Q: The target is a thioredoxin domain-containing protein from Clostridium, with this sequence: MEEIKNINYIENTIRDNSMVLIYFSSNEKCNVCTTLKDKVNVIGEKYNIKVFNVNIDNFKEASGRYNIFTVPTTLFYIEGKEILREGRYTSLMEFEEKIKRYCDLYGDISK

The starting design is an 83-residue minibinder: HIDIEKTYKASKKTAKAIRKIIEKDKNMSKKRKTKLIVILLAILRIVHALINYLKSKGIGKKLIKKLEKLEDDAKDLIQELAN

Modelled complex:
């Protein structure tokens, strides 16, 4: 999972990838982030979706730009548009089911 | 090669049809909303490909502006459906 450290790179990643997962985290506040990070990586590998990490510890601009009120938070983008947002791992199975549905439907149409 | 003007017009017509569906069906199911979102995402892919092509050839300045407006309109429709 590659870490992104500036706003322009986040915007470029969203624009340059057909599908992307962006994982917002904190080193200082979040021991549970390691466990959820691994699960998001597995989803990315399973559906061939690139996954990037944004650490917010000294990056308030990113928190404000993407309305990140809590960490961890995972955003799913397709064609530059935020489609899904998940803030905790308690519904990760439901989050993956939604990702799968979009991947199945969008893959059929975009061919 | 693709007829760019016809592709733009078809994509615009589809987006307008989806706007009318949203206005008429305020109690749309999650499944139907998802299908419409996926159609709009396909339009975004088409729009991005057309803009990139025209920019790479240095042509179609006015059509690029129209495509950029359609991109914004499609993103707005996706947002309305997701709410």
């Amino acid at each position: 999972m590659e870490e992104i450290k500036n706003i322009n790179y986040i915007e470029n990643t969203i624009r340059d990838n057909s599908m992307v997962l962006i994982y917002f985290s904190s080193n200082e506040k979040c021991n549970v982030c390691t466990t959820l990070k691994d699960k998001v990586n597995v989803i990315g590998e399973k559906y061939n979706i690139k996954v990037f990490n944004v650490n917010i510890d000294n990056f308030k601009e990113a928190s404000g730009r993407y309305n990140i009120f809590t960490v961890p938070t995972t955003l799913f983008y397709i064609e530059g548009k935020e489609i899904l947002r998940e803030g905790r791992y308690t519904s990760l199975m439901e989050f993956e089911e939604k990702i799968k549905r979009y991947c199945d439907l969008y893959g059929d149409i975009s061919k | 090669h693709i007829d760019i003007e016809k592709t733009y017009k078809a994509s615009k017509k589809t987006a307008k049809a989806i706007r009318k569906i949203i206005e008429k069906d305020k109690n749309m199911s999650k499944k139907r909303k998802t299908k419409l979102i996926v159609i709009l995402l396909a339009i975004l892919r088409i729009v991005h490909a057309l803009i990139n092509y025209l920019k790479s050839k240095g042509i179609g300045k006015k059509l690029i502006k129209k495509l950029e407006k359609l991109e914004d309109d499609a993103k707005d429709l996706i947002q309305e459906l997701a709410n």

Where does it sit?

A: Its second and third helices meet target residues Ile78, Glu79, Lys81 and Ile83, in two strands and their connecting loop, and Tyr102, Leu105, Tyr106, Ile109 and Ser110, in a helical stretch. All structures and outcomes here come from computational prediction, not measurement.

Q: What does the first trial, V38W, do?

A: Binder Val38, on helix 2, nestles against target Tyr102, Leu105, Tyr106 and Ile109. The variant is expected to be a much weaker binder than the start. No reliable pose emerges, probably because the broad, rigid ring cannot fit there.

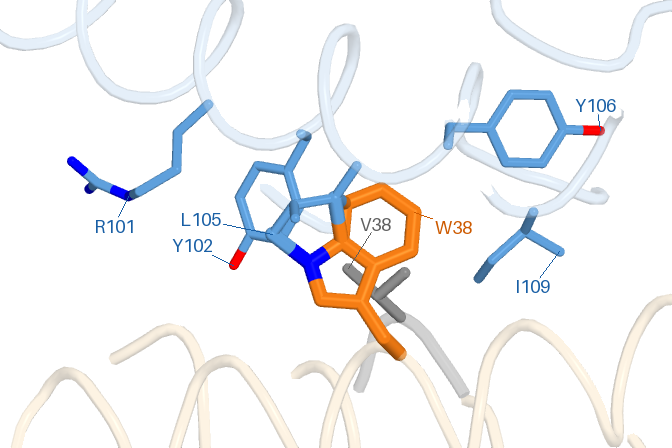
V38W beside target Tyr102, Leu105, Tyr106 and Ile109, with the old side chain gray, the new one orange and target residues blue. Each close-up shows one of several predicted models, with close polar atoms joined by dashes; the discussion ignores those that don't recur across predictions.

Q: And L41H?

A: Binder Leu41 lies against target Ile78, Ile83 and Tyr106. Histidine is expected to make a far weaker binder. Its placement is uncertain, and a polar ring likely suits this greasy patch poorly.

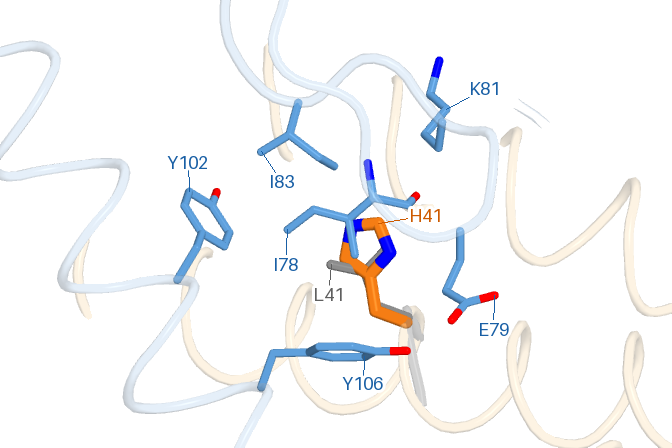
L41H laid onto the starting pose, near target Ile78, Ile83 and Tyr106.

Q: What about I78M, on helix 3?

A: The binder's own Ile78 touches target Lys81. A much weaker binder is predicted, with no dependable pose. Flexible methionine may lack the firm shape of branched isoleucine.

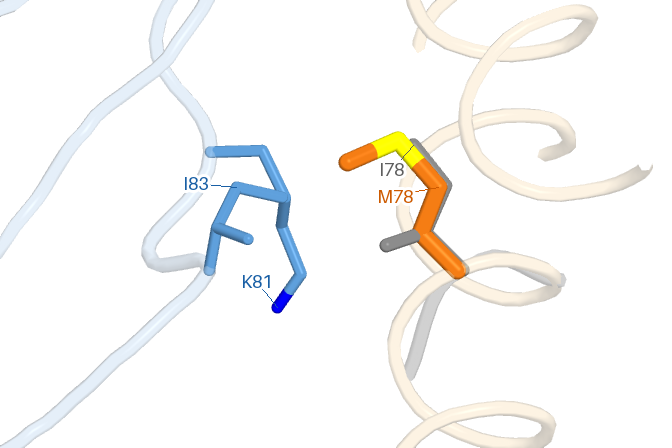
I78M overlaid on the starting pose, with target Lys81 and Ile83.

Q: How does R45P fare?

A: Binder Arg45 rests on target Glu79 and hydrogen-bonds to Ser110. This variant is expected to be a far weaker binder. It finds no clear pose; proline cannot donate those hydrogen bonds and probably distorts helix 2.

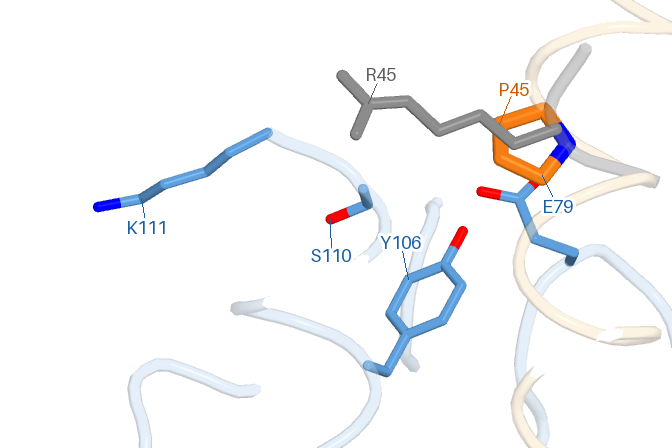
R45P laid onto the starting pose, near target Glu79 and Ser110.

Q: What happens with L41K?

A: It replaces the same leucine that touches target Ile78, Ile83 and Tyr106. The expectation is a much weaker binder, without a trustworthy pose. Burying a charge is costly, and both substitutions here suggest a need for a nonpolar side chain.

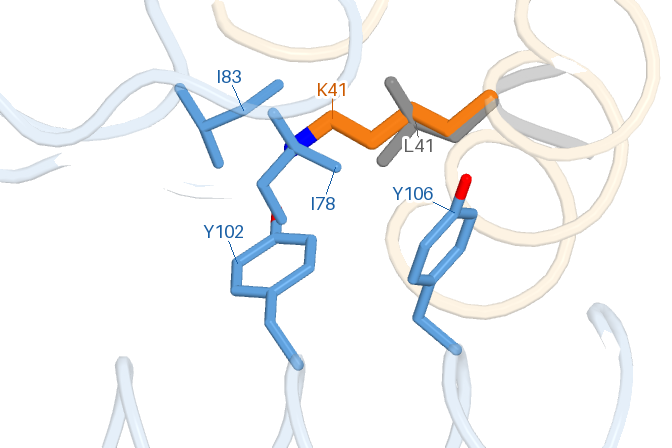
L41K overlaid on the starting pose, among target Ile78, Ile83, Tyr102 and Tyr106.

Q: And S11F, on helix 1?

A: Binder Ser11 has no consistent contact with the target. The variant is expected to be a far weaker binder, and its pose is unresolved. Contacts don't explain this, though a large ring might disturb the binder's fold.

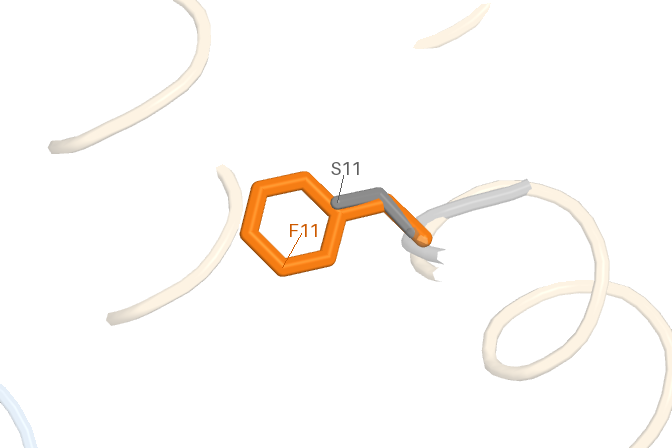
S11F laid onto the starting pose, with no target residue close enough to draw.

Q: What does D72N do?

A: Binder Asp72, on helix 3, also lacks a steady target partner in the starting design. Asparagine is predicted to give a much weaker binder, with no reliable pose. The lost negative charge may matter, but the starting contacts offer no explanation.

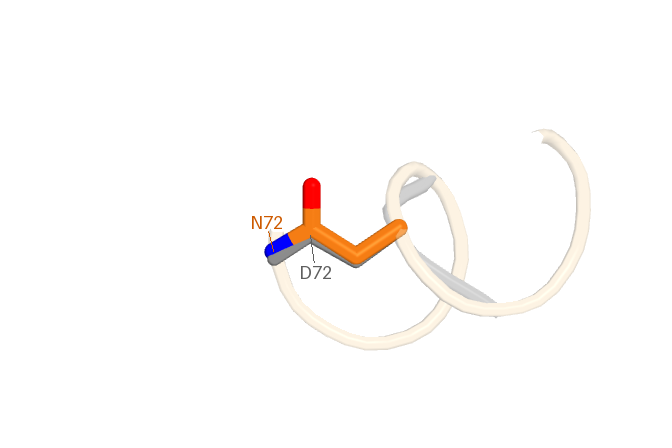
D72N overlaid on the starting pose, with no target residue in drawing range.

Q: How about V38K?

A: This replaces the valine against target Tyr102, Leu105, Tyr106 and Ile109. The variant is expected to be a stronger binder than the start and becomes the running best. Lys38 lies along target Leu105 and forms a salt bridge with Asp108. Its slender chain probably suits the edge of the nonpolar patch, carrying a charge out to the acid.

The pose shifts too. Binder Ile37 gains target Leu105, binder Leu41 trades Ile83 and Tyr106 for Leu105 and Ile109, and binder Thr34 leaves Tyr102.

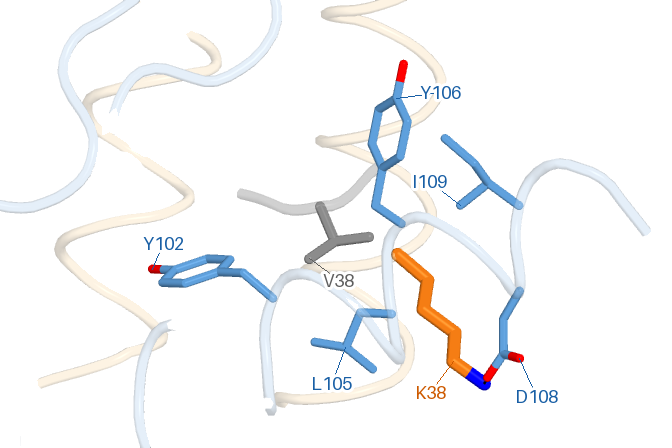
V38K with target Tyr102, Leu105, Tyr106, Asp108 and Ile109.

Q: With Lys38 carried forward, what does H48G do?

A: Binder His48 touches target Arg15 and Glu79, with hydrogen bonding to the target backbone. A far weaker binder than the running best is expected. No clear pose remains, plausibly because glycine removes those contacts and loosens the helix.

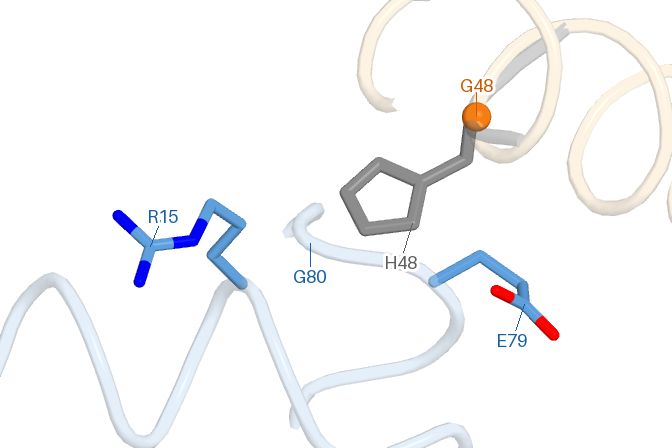
H48G laid onto the earlier pose, near target Arg15, Glu79 and Gly80.

Q: And E71K?

A: Binder Glu71, on helix 3, forms a salt bridge with target Lys81. Reversing its charge is expected to yield a much weaker binder. The pose becomes uncertain, likely because two lysines now repel each other.

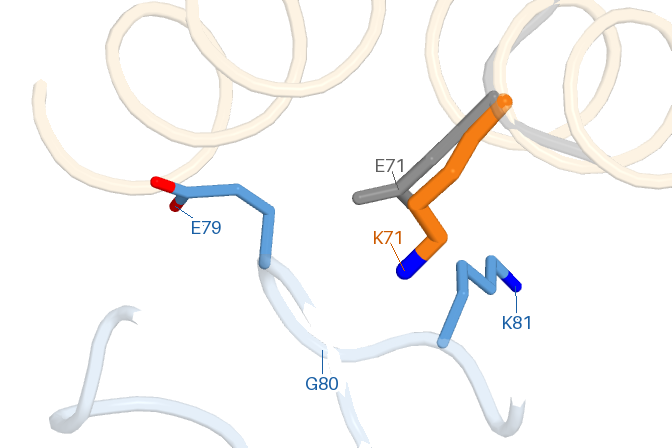
E71K overlaid on the earlier pose, with target Glu79, Gly80 and Lys81.

Q: What comes of A82M?

A: Binder Ala82, near the end of helix 3, only grazes target Arg101 and Tyr102. This variant is expected to be a much stronger binder, so Met82 joins the running best. Methionine settles against both residues, apparently spanning a gap that alanine cannot. Binder Ala42 meanwhile eases away from target Ile109.

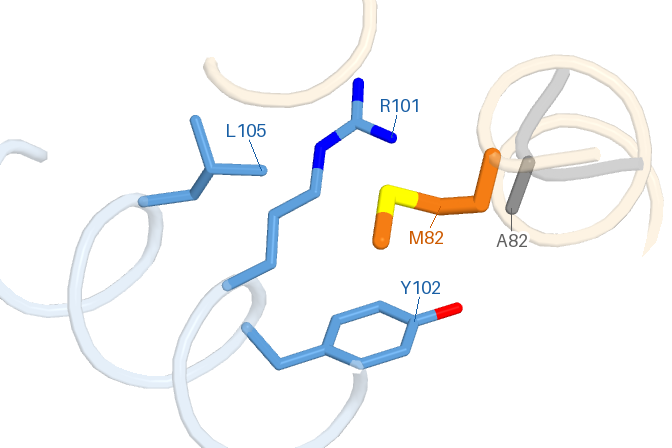
A82M beside target Arg101, Tyr102 and Leu105.

Q: What about A42L?

A: Binder Ala42, on helix 2, now just brushes target Ile109. Predicted binding is about the same, and alanine stays. Leucine hardly reaches Ile109 either, so its bulk seems to add little, although binder Arg45 gains a hydrogen bond to that residue's backbone.

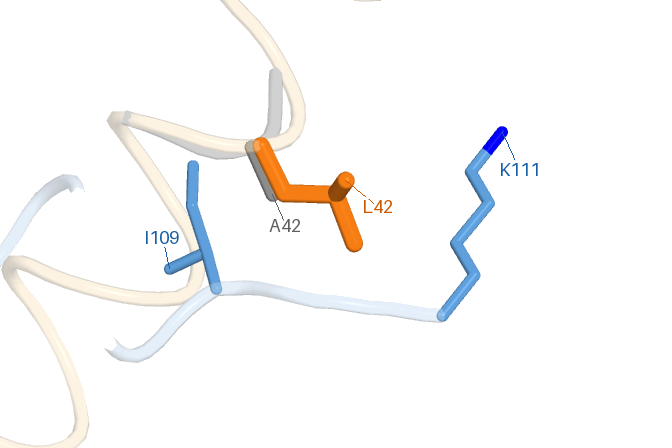
A42L near target Ile109 and Lys111.

Q: How does M82V fare?

A: Binder Met82 leans on target Arg101 and Tyr102. With valine, the design is expected to be a far weaker binder and has no dependable pose. Like alanine, valine is probably too short, and its branching is less favorable in a helix.

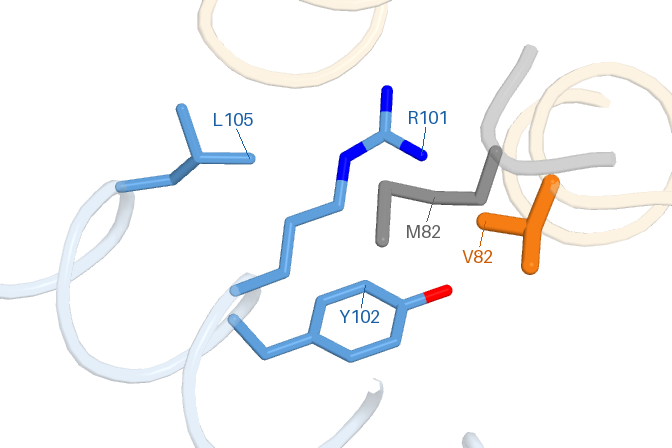
M82V with target Arg101, Tyr102 and Leu105.

Q: And T34D?

A: Binder Thr34, on helix 2, now touches target Leu105. A stronger binder is expected, and the substitution is carried forward. Asp34 keeps that contact and adds a salt bridge with target Arg101, the likely source of the gain. Binder Ala42 regains Ile109, while binder Lys30 comes against Arg101 despite their like charges.

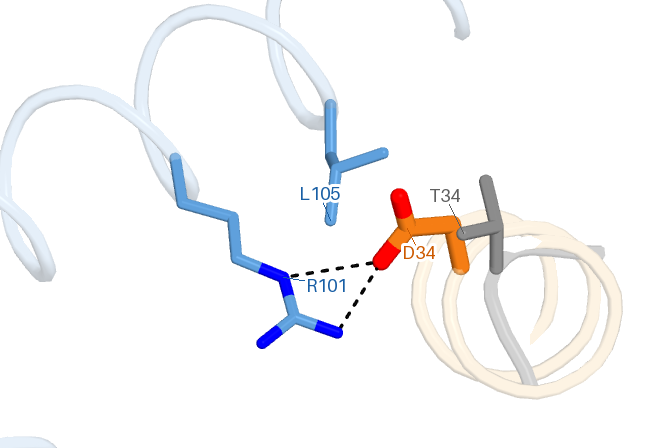
T34D beside target Arg101 and Leu105.

Q: What does Y53F do?

A: Binder Tyr53, on helix 2, makes no lasting target contact. The variant is expected to bind about as well as the running best, which keeps tyrosine. Phenylalanine finds no steady partner either, suggesting the hydroxyl matters little.

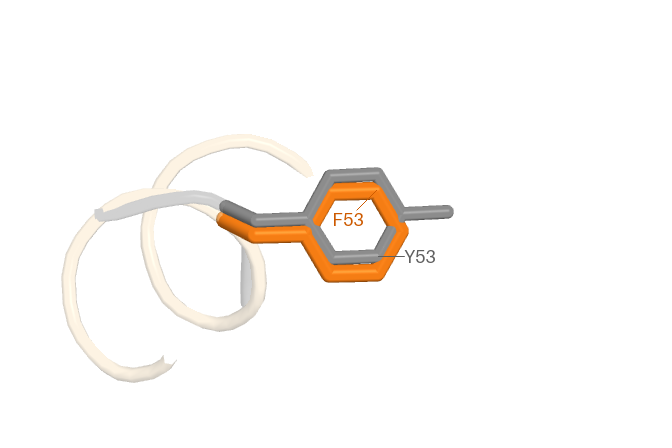
Y53F, with no target residue near enough to draw.

Q: How about R45L?

A: Binder Arg45 now touches target Glu79 and Ile109 and hydrogen-bonds to Ser110. Leucine is expected to make a much weaker binder. It contacts target Ile78, Glu79 and Tyr106, and binder His48 gains Gly80 and Lys81, but binder Lys38, Leu41 and Ala42 lose Leu105, Ile78 and Ile109 respectively. As with proline, losing arginine's long, polar reach probably hurts.

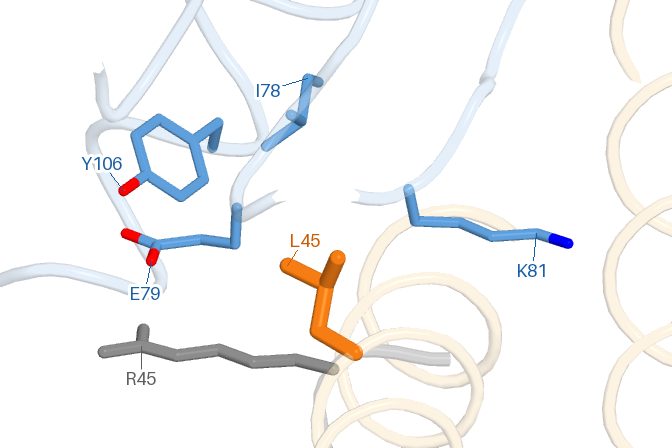
R45L with the old binder laid onto the new pose, near target Ile78, Glu79, Lys81 and Tyr106.

Q: And D34L?

A: Binder Asp34 pairs with target Arg101 and touches Leu105. The prediction is a far weaker binder, lacking a reliable pose. Leucine cannot form the salt bridge, and this position seems to prefer a small polar residue, especially an acidic one.

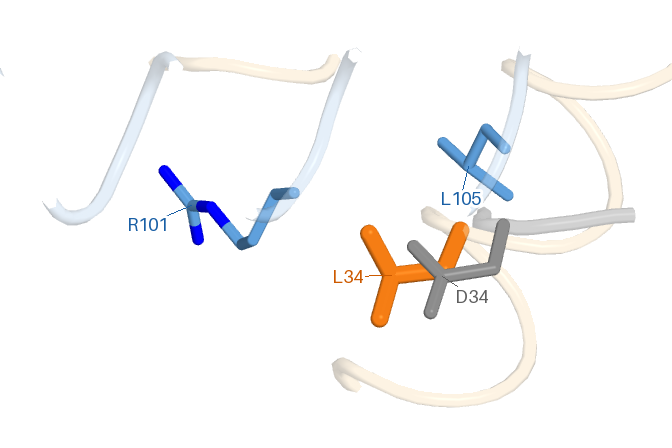
D34L beside target Arg101 and Leu105.

Q: Which design ranks best overall?

A: The one combining V38K, A82M and T34D, which has a confidently modelled interface and is expected to be a much stronger binder than the start: HIDIEKTYKASKKTAKAIRKIIEKDKNMSKKRKDKLIKILLAILRIVHALINYLKSKGIGKKLIKKLEKLEDDAKDLIQELMN

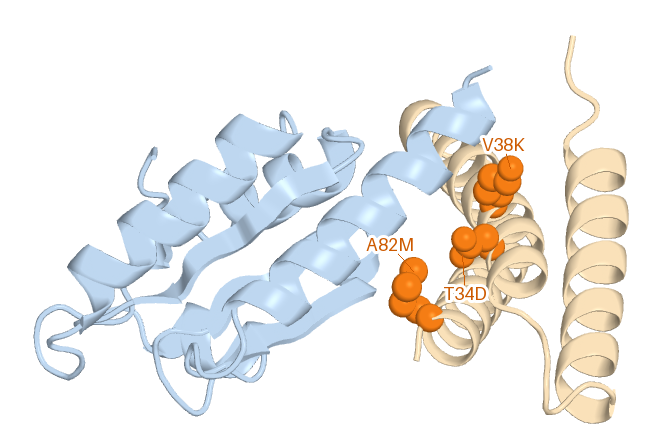
The whole final complex, with the target pale blue, the binder pale orange and the side chains from T34D, V38K and A82M as orange spheres.

Q: What does this target want from a binder?

A: The predictions favor a nonpolar center bordered by matched polar groups. On binder helix 2, that means Leu41 against target Ile78, Leu105 and Tyr106, an acid at 34 for target Arg101, and a flexible lysine at 38 for target Asp108. Binder Arg45 and His48 add hydrogen bonds.

On helix 3, they favor branched Ile78 against target Ile83 and Tyr102, and long Met82 reaching Arg101 and Tyr102. They also favor acids at 71 and 72 near target Lys81, whose salt bridge is with Asp72 in the final design.

They disfavor a bulky ring at binder position 11 or 38, polar residues at 41, short ones at 82, methionine at 78, and removal of the charged or hydrogen-bonding groups at 34, 45, 48, 71 and 72.